The target was a DNA alkylation repair enzyme from Actinomycetes, or possibly one domain of it.

Target sequence: MTNSTQEIQQDLEDLSGHTILAVNEKHGDDHSVNLTKLRAVAKQLKKNHPLALELWATGDSNARLLALLIARTKEFSATELDTMLRESRTPKVRDWLVNYHVKNPRTLSSCAGTGSGRWTRM

Starting nanobody, numbered sequentially along the chain: QVQLVETGGGLVQAGGSLRLSCAASGSGSIVVTMGWFRQAPGKEREFVATIDFYRGTIYYADSVKGRFTISRDNGKNMVYLQMHSLKPEDTAIYYCAAVVVELPRGVELYLYWGQGTQVTVSS

Predicted starting complex, target first:
């Protein structure tokens, strides 16, 4: 088998609509997610609300940041946002949840009836 | 990390049918897309079919449309390729592939490959 990883990855991107950033053949294990890499992964995955909910459910902070980048604000219910805000354990996750999805005018209108506390500056 | 295991290959006469299966296993991983590629002797590996687990989108190569069907089990990381009206030209090693988000520390996007399963279509 002589096909390069790059050729195979391009075929996947051309036919499936996905862009693959890496192939795990001789993987180093010292990865820490930074914002540039996180945003690159989000760009490759594109908006994907069901995947965002699955990522959020893992409880992993980096997975939750990715979830917030690929979620569709319009698809959140007010109940989901309230639950997610209560689940947010780190300042960055909470800040991104508020700034990207709670402060959206449509999301604010949906949340008006929850009465879960202050939403202005988390 | 993810391991992919293909089954279902074999020898079949032209016009026959086969069903390939692939299981993705591993902890801390979310499978986003699975699909099939094939490589005939002396040729480059080519795309056959993919299914997106979350969007539900399915793609086929033109050479297999109408003859092959890709499907998955809900809630499992299993994908199937049902092949009908097989031709000698379908003879190849069929590889399962998966696009996976891994959560070992941070978030990484990977493409994994199976070892392949031989499909031989005799005339």
């Amino acid at each position: 088998m002589t096909n390069s990883t790059q050729e195979i990855q391009q075929d996947l991107e051309d036919l499936s609509g996905h862009t693959i950033l890496a192939v795990n053949e001789k993987h180093g294990d010292d990865h820490s997610v930074n914002l540039t890499k996180l945003r690159a992964v989000a760009k490759q995955l594109k908006k994907n609300h069901p995947l965002a909910l699955e990522l959020w459910a893992t409880g992993d902070s980096n997975a939750r940041l990715l979830a917030l980048l690929i979620a569709r604000t319009k698809e959140f219910s007010a109940t989901e946002l309230d639950t997610m805000l209560r689940e947010s354990r780190t300042p960055k996750v909470r800040d991104w949840l508020v700034n990207y999805h709670v402060k959206n005018p449509r999301t604010l209108s949906s949340c008006a009836g929850t009465g879960s506390g202050r939403w202005t500056r988390m | 990390q993810v391991q992919l295991v293909e089954t279902g290959g074999g020898l079949v006469q032209a016009g026959g049918s086969l069903r390939l299966s692939c299981a993705a296993s591993g902890s801390g991983s979310i499978v986003v897309t699975m699909g099939w590629f094939r490589q005939a002797p002396g040729k480059e590996r080519e795309f056959v079919a993919t299914i997106d687990f979350y969007r539900g989108t399915i793609y086929y190569a033109d050479s297999v449309k109408g003859r092959f069907t890709i499907s998955r089990d809900n809630g499992k990381n299993m994908v199937y390729l049902q092949m009908h009206s097989l031709k000698p030209e379908d003879t190849a090693i069929y590889y399962c592939a998966a696009v996976v988000v891994e959560l070992p520390r941070g978030v990484e996007l990977y493409l994994y490959w199976g070892q392949g399963t031989q499909v031989t279509v005799s005339s």

All structures and changes in binding described here were computed, and none was confirmed by measurement.

## Mutant 1: Gly106 to Tyr

Changing Gly106 to Tyr, in the binder's CDR3 loop, was predicted to be harmful. The glycine had only grazed target Val33 and Asn62, and with tyrosine the binder could not be placed reliably. A bulky ring may not have suited this part of the loop. The starting sequence remained the working design.

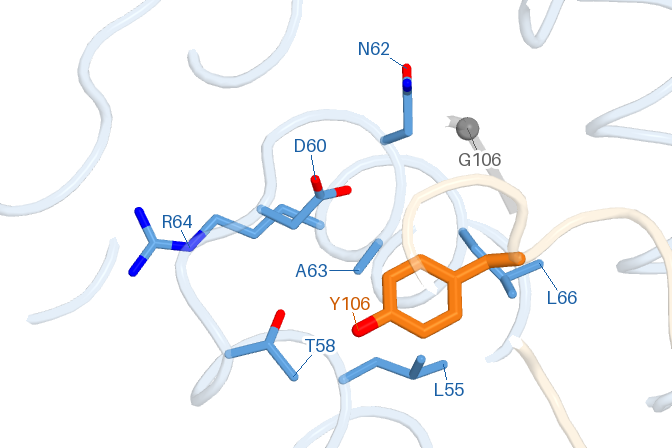
Gly106 to Tyr, overlaid on the earlier pose near target Asn62 and Ala63, with the old residue gray, the new one orange and target residues blue. Each close-up shows one of several predicted models, with close polar atoms joined by dashes; a bond that most other predictions lack is treated as absent in the text.

## Mutant 2: Tyr54 to Val

In CDR2, Tyr54 to Val was predicted to be harmful and was dropped. The tyrosine had rested against target Pro50, Leu51 and Glu54, whereas the mutant had no dependable binding position. Valine is hydrophobic, but was probably too short to cover the same surface.

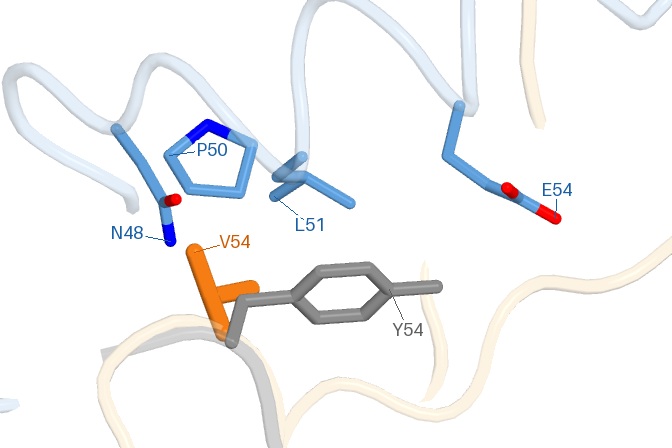
Tyr54 to Val, overlaid on the earlier pose beside target Pro50, Leu51 and Glu54.

## Mutant 3: Gly106 to Ser

The prediction for Gly106 to Ser in CDR3 was harmful, so glycine stayed. Its light touch on target Val33 and Asn62 gave way to an uncertain complex. Since even a small side chain did poorly, the loop may have needed glycine's unusual backbone freedom.

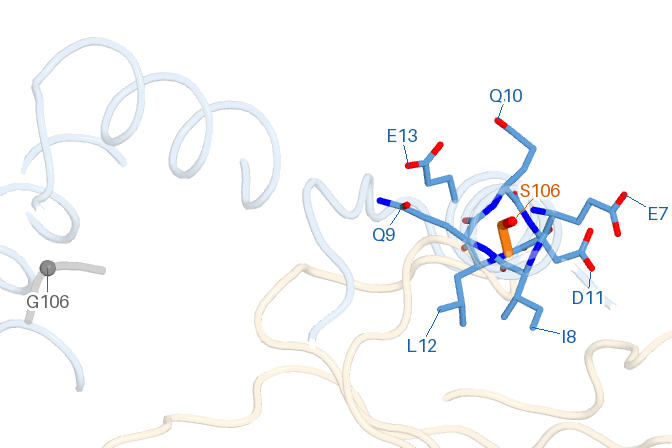
Gly106 to Ser, overlaid on the earlier pose, with target residues Glu7 through Glu13.

## Mutant 4: Tyr54 to Glu

Mutating Tyr54 to Glu in CDR2 was predicted to be harmful and was not kept. No trustworthy arrangement emerged to show new contacts. In the tyrosine's place, glutamate would have brought a negative charge close to target Glu54 and the nonpolar Pro50 and Leu51, plausibly a poor match for all three.

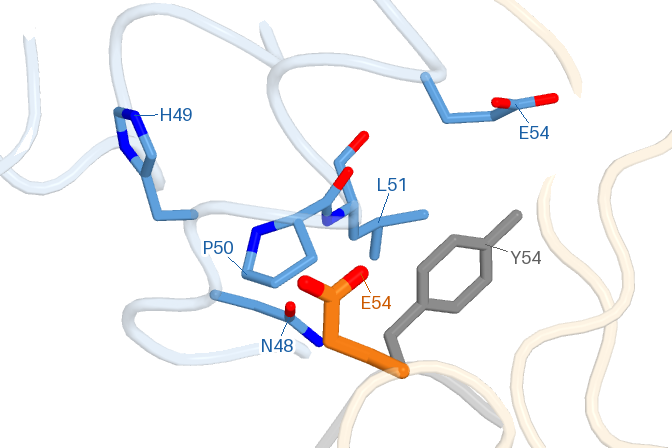
Tyr54 to Glu, overlaid on the earlier pose near target Pro50, Leu51 and Glu54.

## Mutant 5: Val99 to Lys

Val99 to Lys, near the start of CDR3, was predicted to be harmful. The valine had no consistent partner on the target, and the mutant's placement was unreliable, so contacts offered no explanation. The working design was still the starting nanobody.

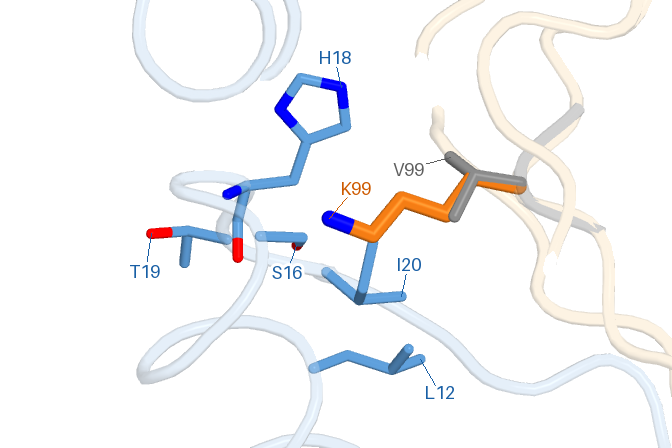
Val99 to Lys, overlaid on the earlier pose near target Leu12, Ser16 and His18.

## Mutant 6: Val107 to Ala

Trimming Val107 to Ala in CDR3 was predicted to be harmful, and valine was retained. It had nestled against target Asn62 and Leu66, and without it the binder found no convincing position. Alanine's lone methyl group probably left too much of that surface uncovered.

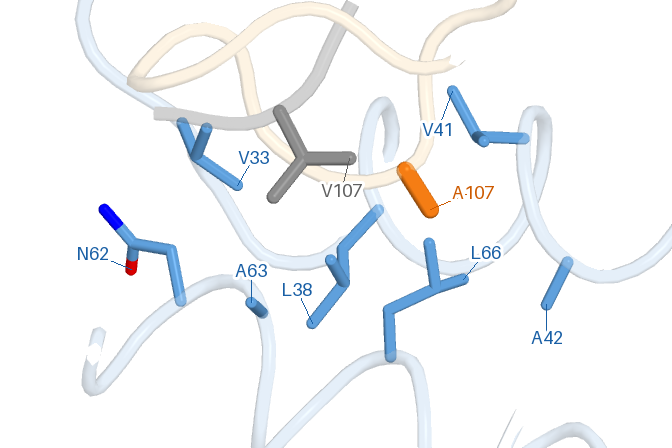
Val107 to Ala, overlaid on the earlier pose among target Leu38, Asn62, Ala63 and Leu66.

## Mutant 7: Val101 to Ile

Extending Val101 to Ile in CDR3 was predicted to be helpful. Valine had touched target Leu45, while isoleucine lay against target Leu51 and Leu55. The extra carbon probably reached further into this cluster of leucines. Binder Glu108 also gained contact with target His27. The mutant became the working design.

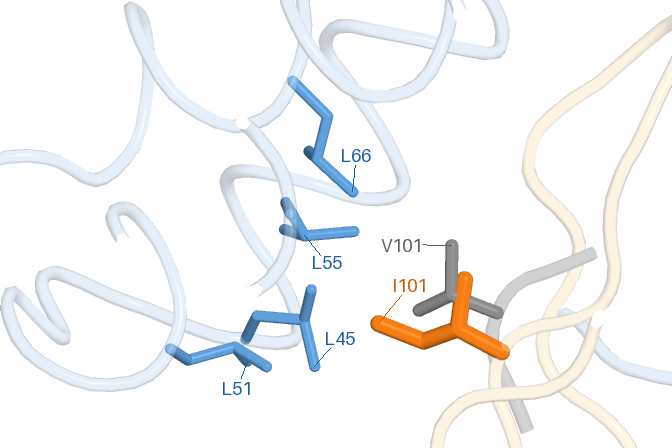
Val101 to Ile among target Leu45, Leu51, Leu55 and Leu66.

## Mutant 8: Pro104 to Arg

In CDR3, Pro104 to Arg was predicted to be helpful and was carried forward. Neither residue held a steady contact with the target. The binder shifted, and its Thr33, Phe37 and Tyr59 lost contact with target Leu15, Asp14 and Gly17, respectively. These losses did not explain the gain, though removing proline's rigid ring may have let the loop settle differently.

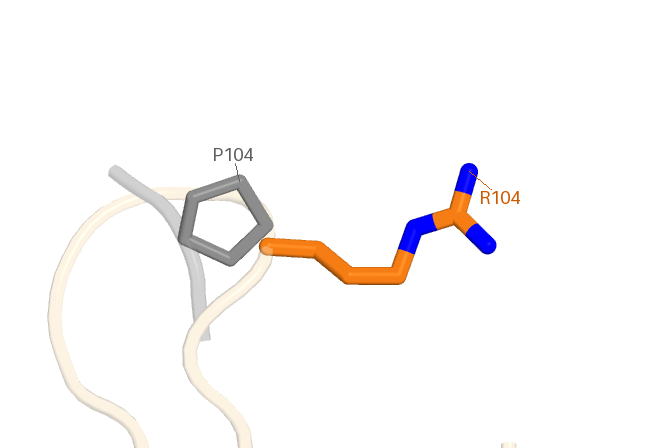
Pro104 to Arg, with the old binder overlaid on the new pose and no target residue near enough to draw.

## Mutant 9: Gly106 to Asn

Gly106 to Asn in CDR3 was predicted to be harmful and was set aside. Glycine had by now been brushing target Glu25 and Asn62, while asparagine only skimmed target Ser32, Val33 and Asn34. The binder moved, and its Glu108 lost a salt bridge to target Lys37. With large, small and polar replacements all disfavored, glycine's value probably lay in the loop shape it allowed.

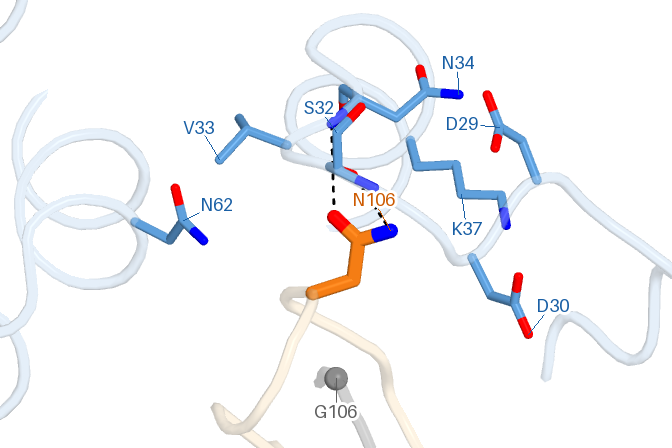
Gly106 to Asn near target Ser32, Val33, Asn34, Lys37 and Asn62.

## Mutant 10: Val107 to Ile

Changing Val107 to Ile in CDR3 was predicted to be harmless, leaving binding about the same. Isoleucine kept valine's contacts with target Leu38 and Asn62 and added Val41 and Ala63. The site apparently had room for a larger hydrophobic group, but touching more residues brought no clear benefit. The working design kept valine.

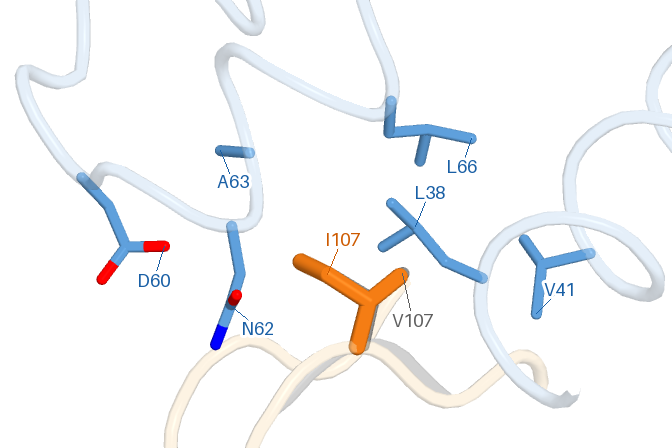
Val107 to Ile among target Leu38, Val41, Asn62 and Ala63.

## Mutant 11: Val99 to Lys

Made in a CDR3 that now carried Ile101 and Arg104, Val99 to Lys was predicted to be helpful. Valine had been resting on target Leu15, which lysine hardly reached, so the contacts did not account for the gain. The same mutation had been disfavored in the starting nanobody, suggesting that its effect depended on the surrounding loop or the binder's position. Lys99 joined the working design.

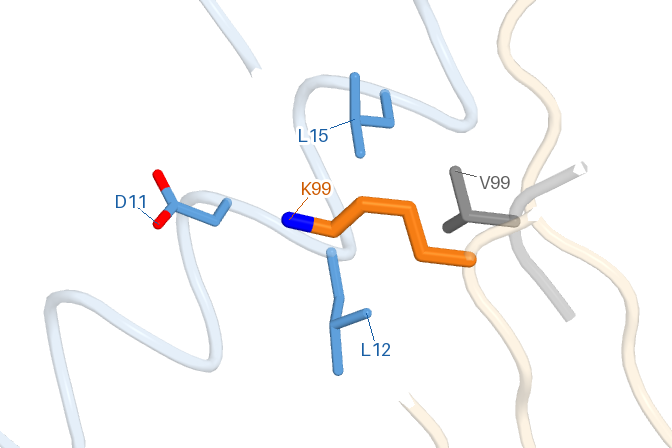
Val99 to Lys near target Asp11, Leu12 and Leu15.

## Mutant 12: Arg105 to His

Arg105 to His in CDR3 came out as harmless, with essentially no change in predicted binding. Neither side chain engaged the target consistently, which may be why exchanging a long, charged group for a mostly neutral ring mattered little. Arginine stayed.

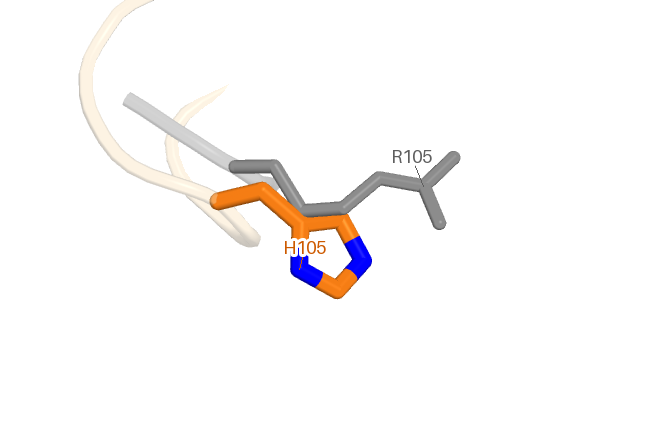
Arg105 to His, with no target residue close enough to show.

## Mutant 13: Val32 to Thr

In CDR1, Val32 to Thr was predicted to be very harmful and was rejected. Valine had sat against target Leu45 and Leu51, but threonine only grazed Leu51. The two are similar in shape, so the likely cost was putting a hydroxyl against a hydrophobic patch.

The binder also shifted. Its Arg55 lost a hydrogen bond to the backbone of target Lys47 and its contact with Asn48. Binder Tyr54 gained a hydrogen bond to target Glu54, and binder Arg105 formed a salt bridge with target Asp14, but these did not compensate.

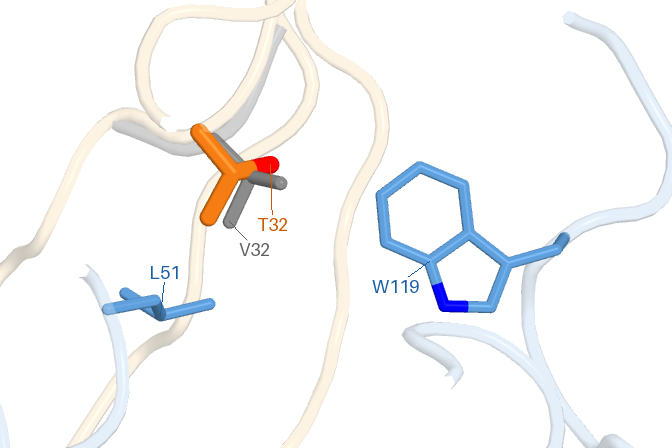
Val32 to Thr, with the old binder overlaid on the new pose, near target Leu51 and Trp119.

## Mutant 14: Tyr54 to Asn

The prediction for Tyr54 to Asn in CDR2 was strongly harmful, so tyrosine remained. Asparagine still touched target Pro50 and Leu51, and it replaced packing against Glu54 with a hydrogen bond. However, the binder moved, and target Leu45 lost both its backbone hydrogen bond with binder Arg55 and its contact with binder Ile101. The broad ring may have helped hold those other residues in position.

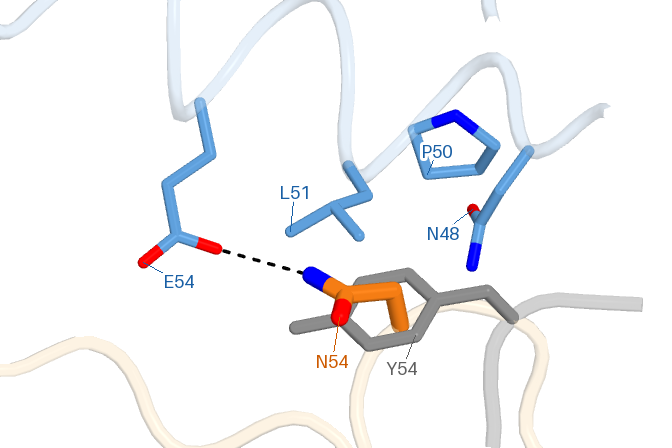
Tyr54 to Asn beside target Asn48, Pro50, Leu51 and Glu54.

## Mutant 15: Tyr54 to Phe

Tyr54 to Phe in CDR2 was predicted to be harmless but no improvement, and the working design was unchanged. Phenylalanine covered target Pro50, Leu51 and Glu54 as tyrosine had. Because it lacks only the hydroxyl, this comparison pointed to the aromatic ring as the useful part.

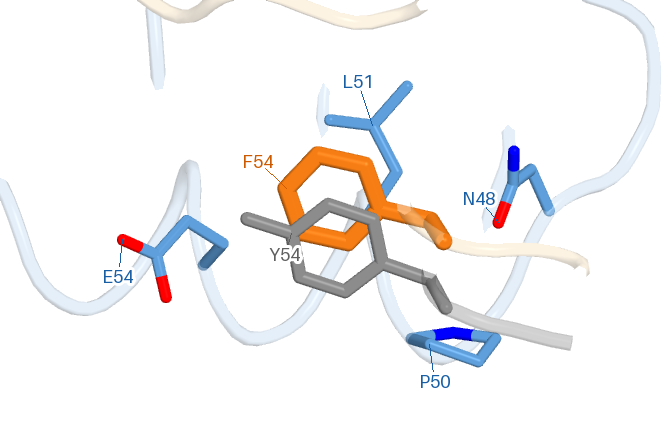
Tyr54 to Phe beside target Asn48, Pro50, Leu51 and Glu54.

## Mutant 16: Val107 to Ala

Repeated in the current CDR3, Val107 to Ala was predicted to be very harmful and was discarded. Valine now sat among target Leu38, Asn62, Ala63 and Leu66, while the alanine mutant again could not be positioned with confidence. Given that isoleucine was tolerated, this site seemed to need at least valine's hydrophobic bulk.

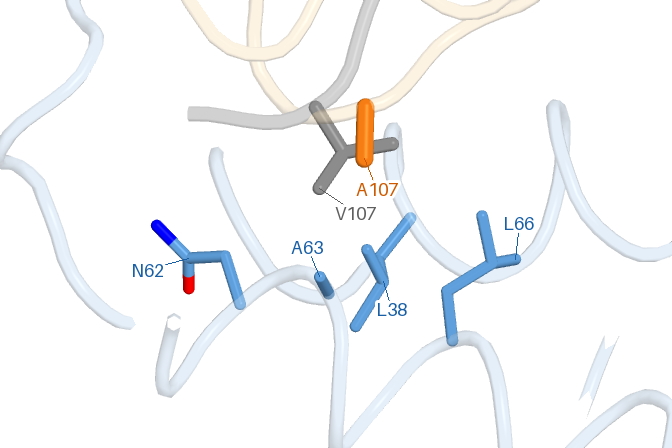
Val107 to Ala, overlaid on the earlier pose beside target Leu38, Asn62, Ala63 and Leu66.

## Mutant 17: Tyr54 to Ser

Shrinking Tyr54 to Ser in CDR2 was predicted to be highly harmful and was not adopted. Serine kept contact with target Leu51 but lost Pro50 and Glu54. The binder shifted, and its Arg55 no longer hydrogen-bonded to the backbone of target Leu45. Like valine, glutamate and asparagine, serine apparently could not stand in for a ring.

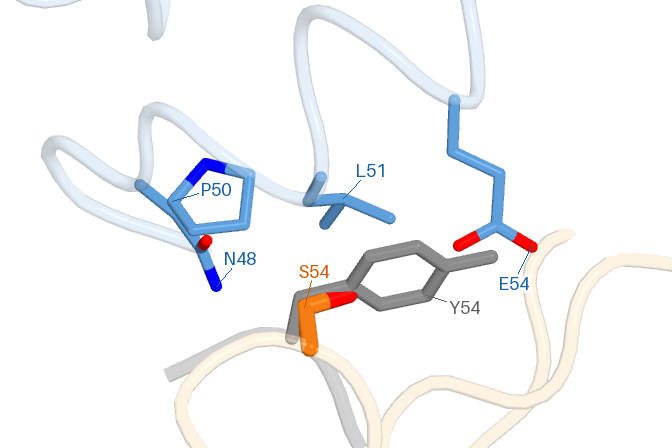
Tyr54 to Ser, with the old binder overlaid on the new pose, near target Pro50, Leu51 and Glu54.

## Mutant 18: Leu103 to Val

In CDR3, Leu103 to Val was predicted to be harmful. Leucine had leaned on target Thr58, whereas valine made only glancing contact with target Asp60 and Ala63. Both are hydrophobic, so the shorter reach was the likely problem. The working design kept leucine.

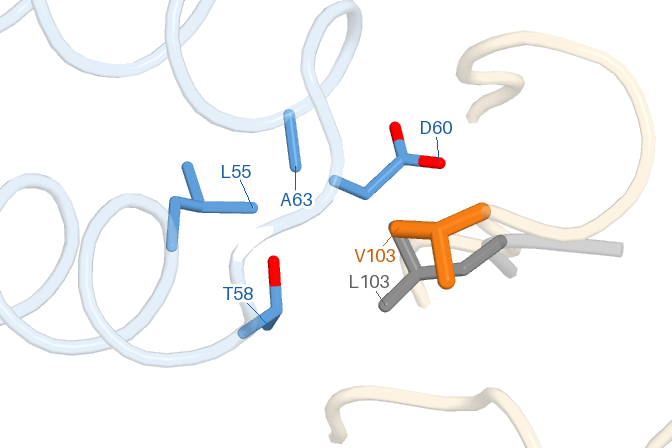
Leu103 to Val near target Leu55, Thr58, Asp60 and Ala63.

## The final design

The best design overall was mutant 11, which combined Val101 to Ile, Pro104 to Arg and Val99 to Lys. Its predicted binding was far better than that of the starting nanobody, although confidence in the modelled interface was only moderate.

Final sequence: QVQLVETGGGLVQAGGSLRLSCAASGSGSIVVTMGWFRQAPGKEREFVATIDFYRGTIYYADSVKGRFTISRDNGKNMVYLQMHSLKPEDTAIYYCAAKVIELRRGVELYLYWGQGTQVTVSS

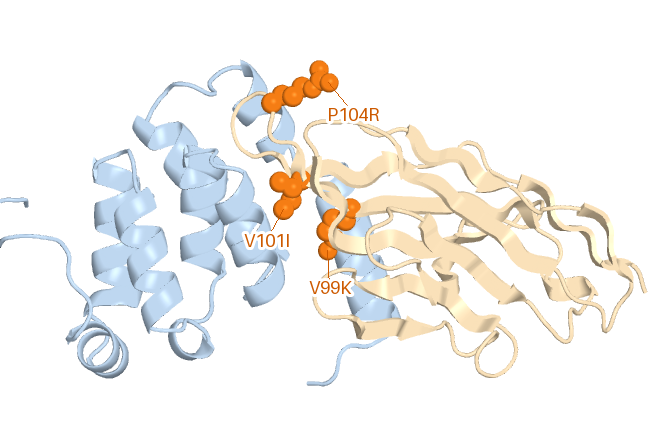
The final complex, with the target pale blue, the binder pale orange, and the changed side chains Lys99, Ile101 and Arg104 as orange spheres.

## What this target wanted from a binder

The predictions favored hydrophobic side chains of sufficient size against the target's helices. Binder Val32 and Ile101 together covered target Leu45, Leu51 and Leu55, and binder Leu103 reached target Thr58. At binder position 107, valine or isoleucine suited the surface around target Leu38, Asn62 and Ala63.

They also favored an aromatic ring, tyrosine or phenylalanine, at binder position 54, lying against target Pro50, Leu51 and Glu54. Next to it, binder Arg55 hydrogen-bonded to the backbone of target Leu45 and Lys47. Several of the worst mutants lost one of those bonds, although Arg55 itself was never mutated. Within CDR3, glycine was preferred at 106 and arginine over proline at 104, while lysine at 99 was favored only once Ile101 and Arg104 were present.

The changes to avoid, according to the predictions, were a polar group at binder position 32, loss of the ring at 54, shorter side chains at 103 or 107, and replacement of Gly106.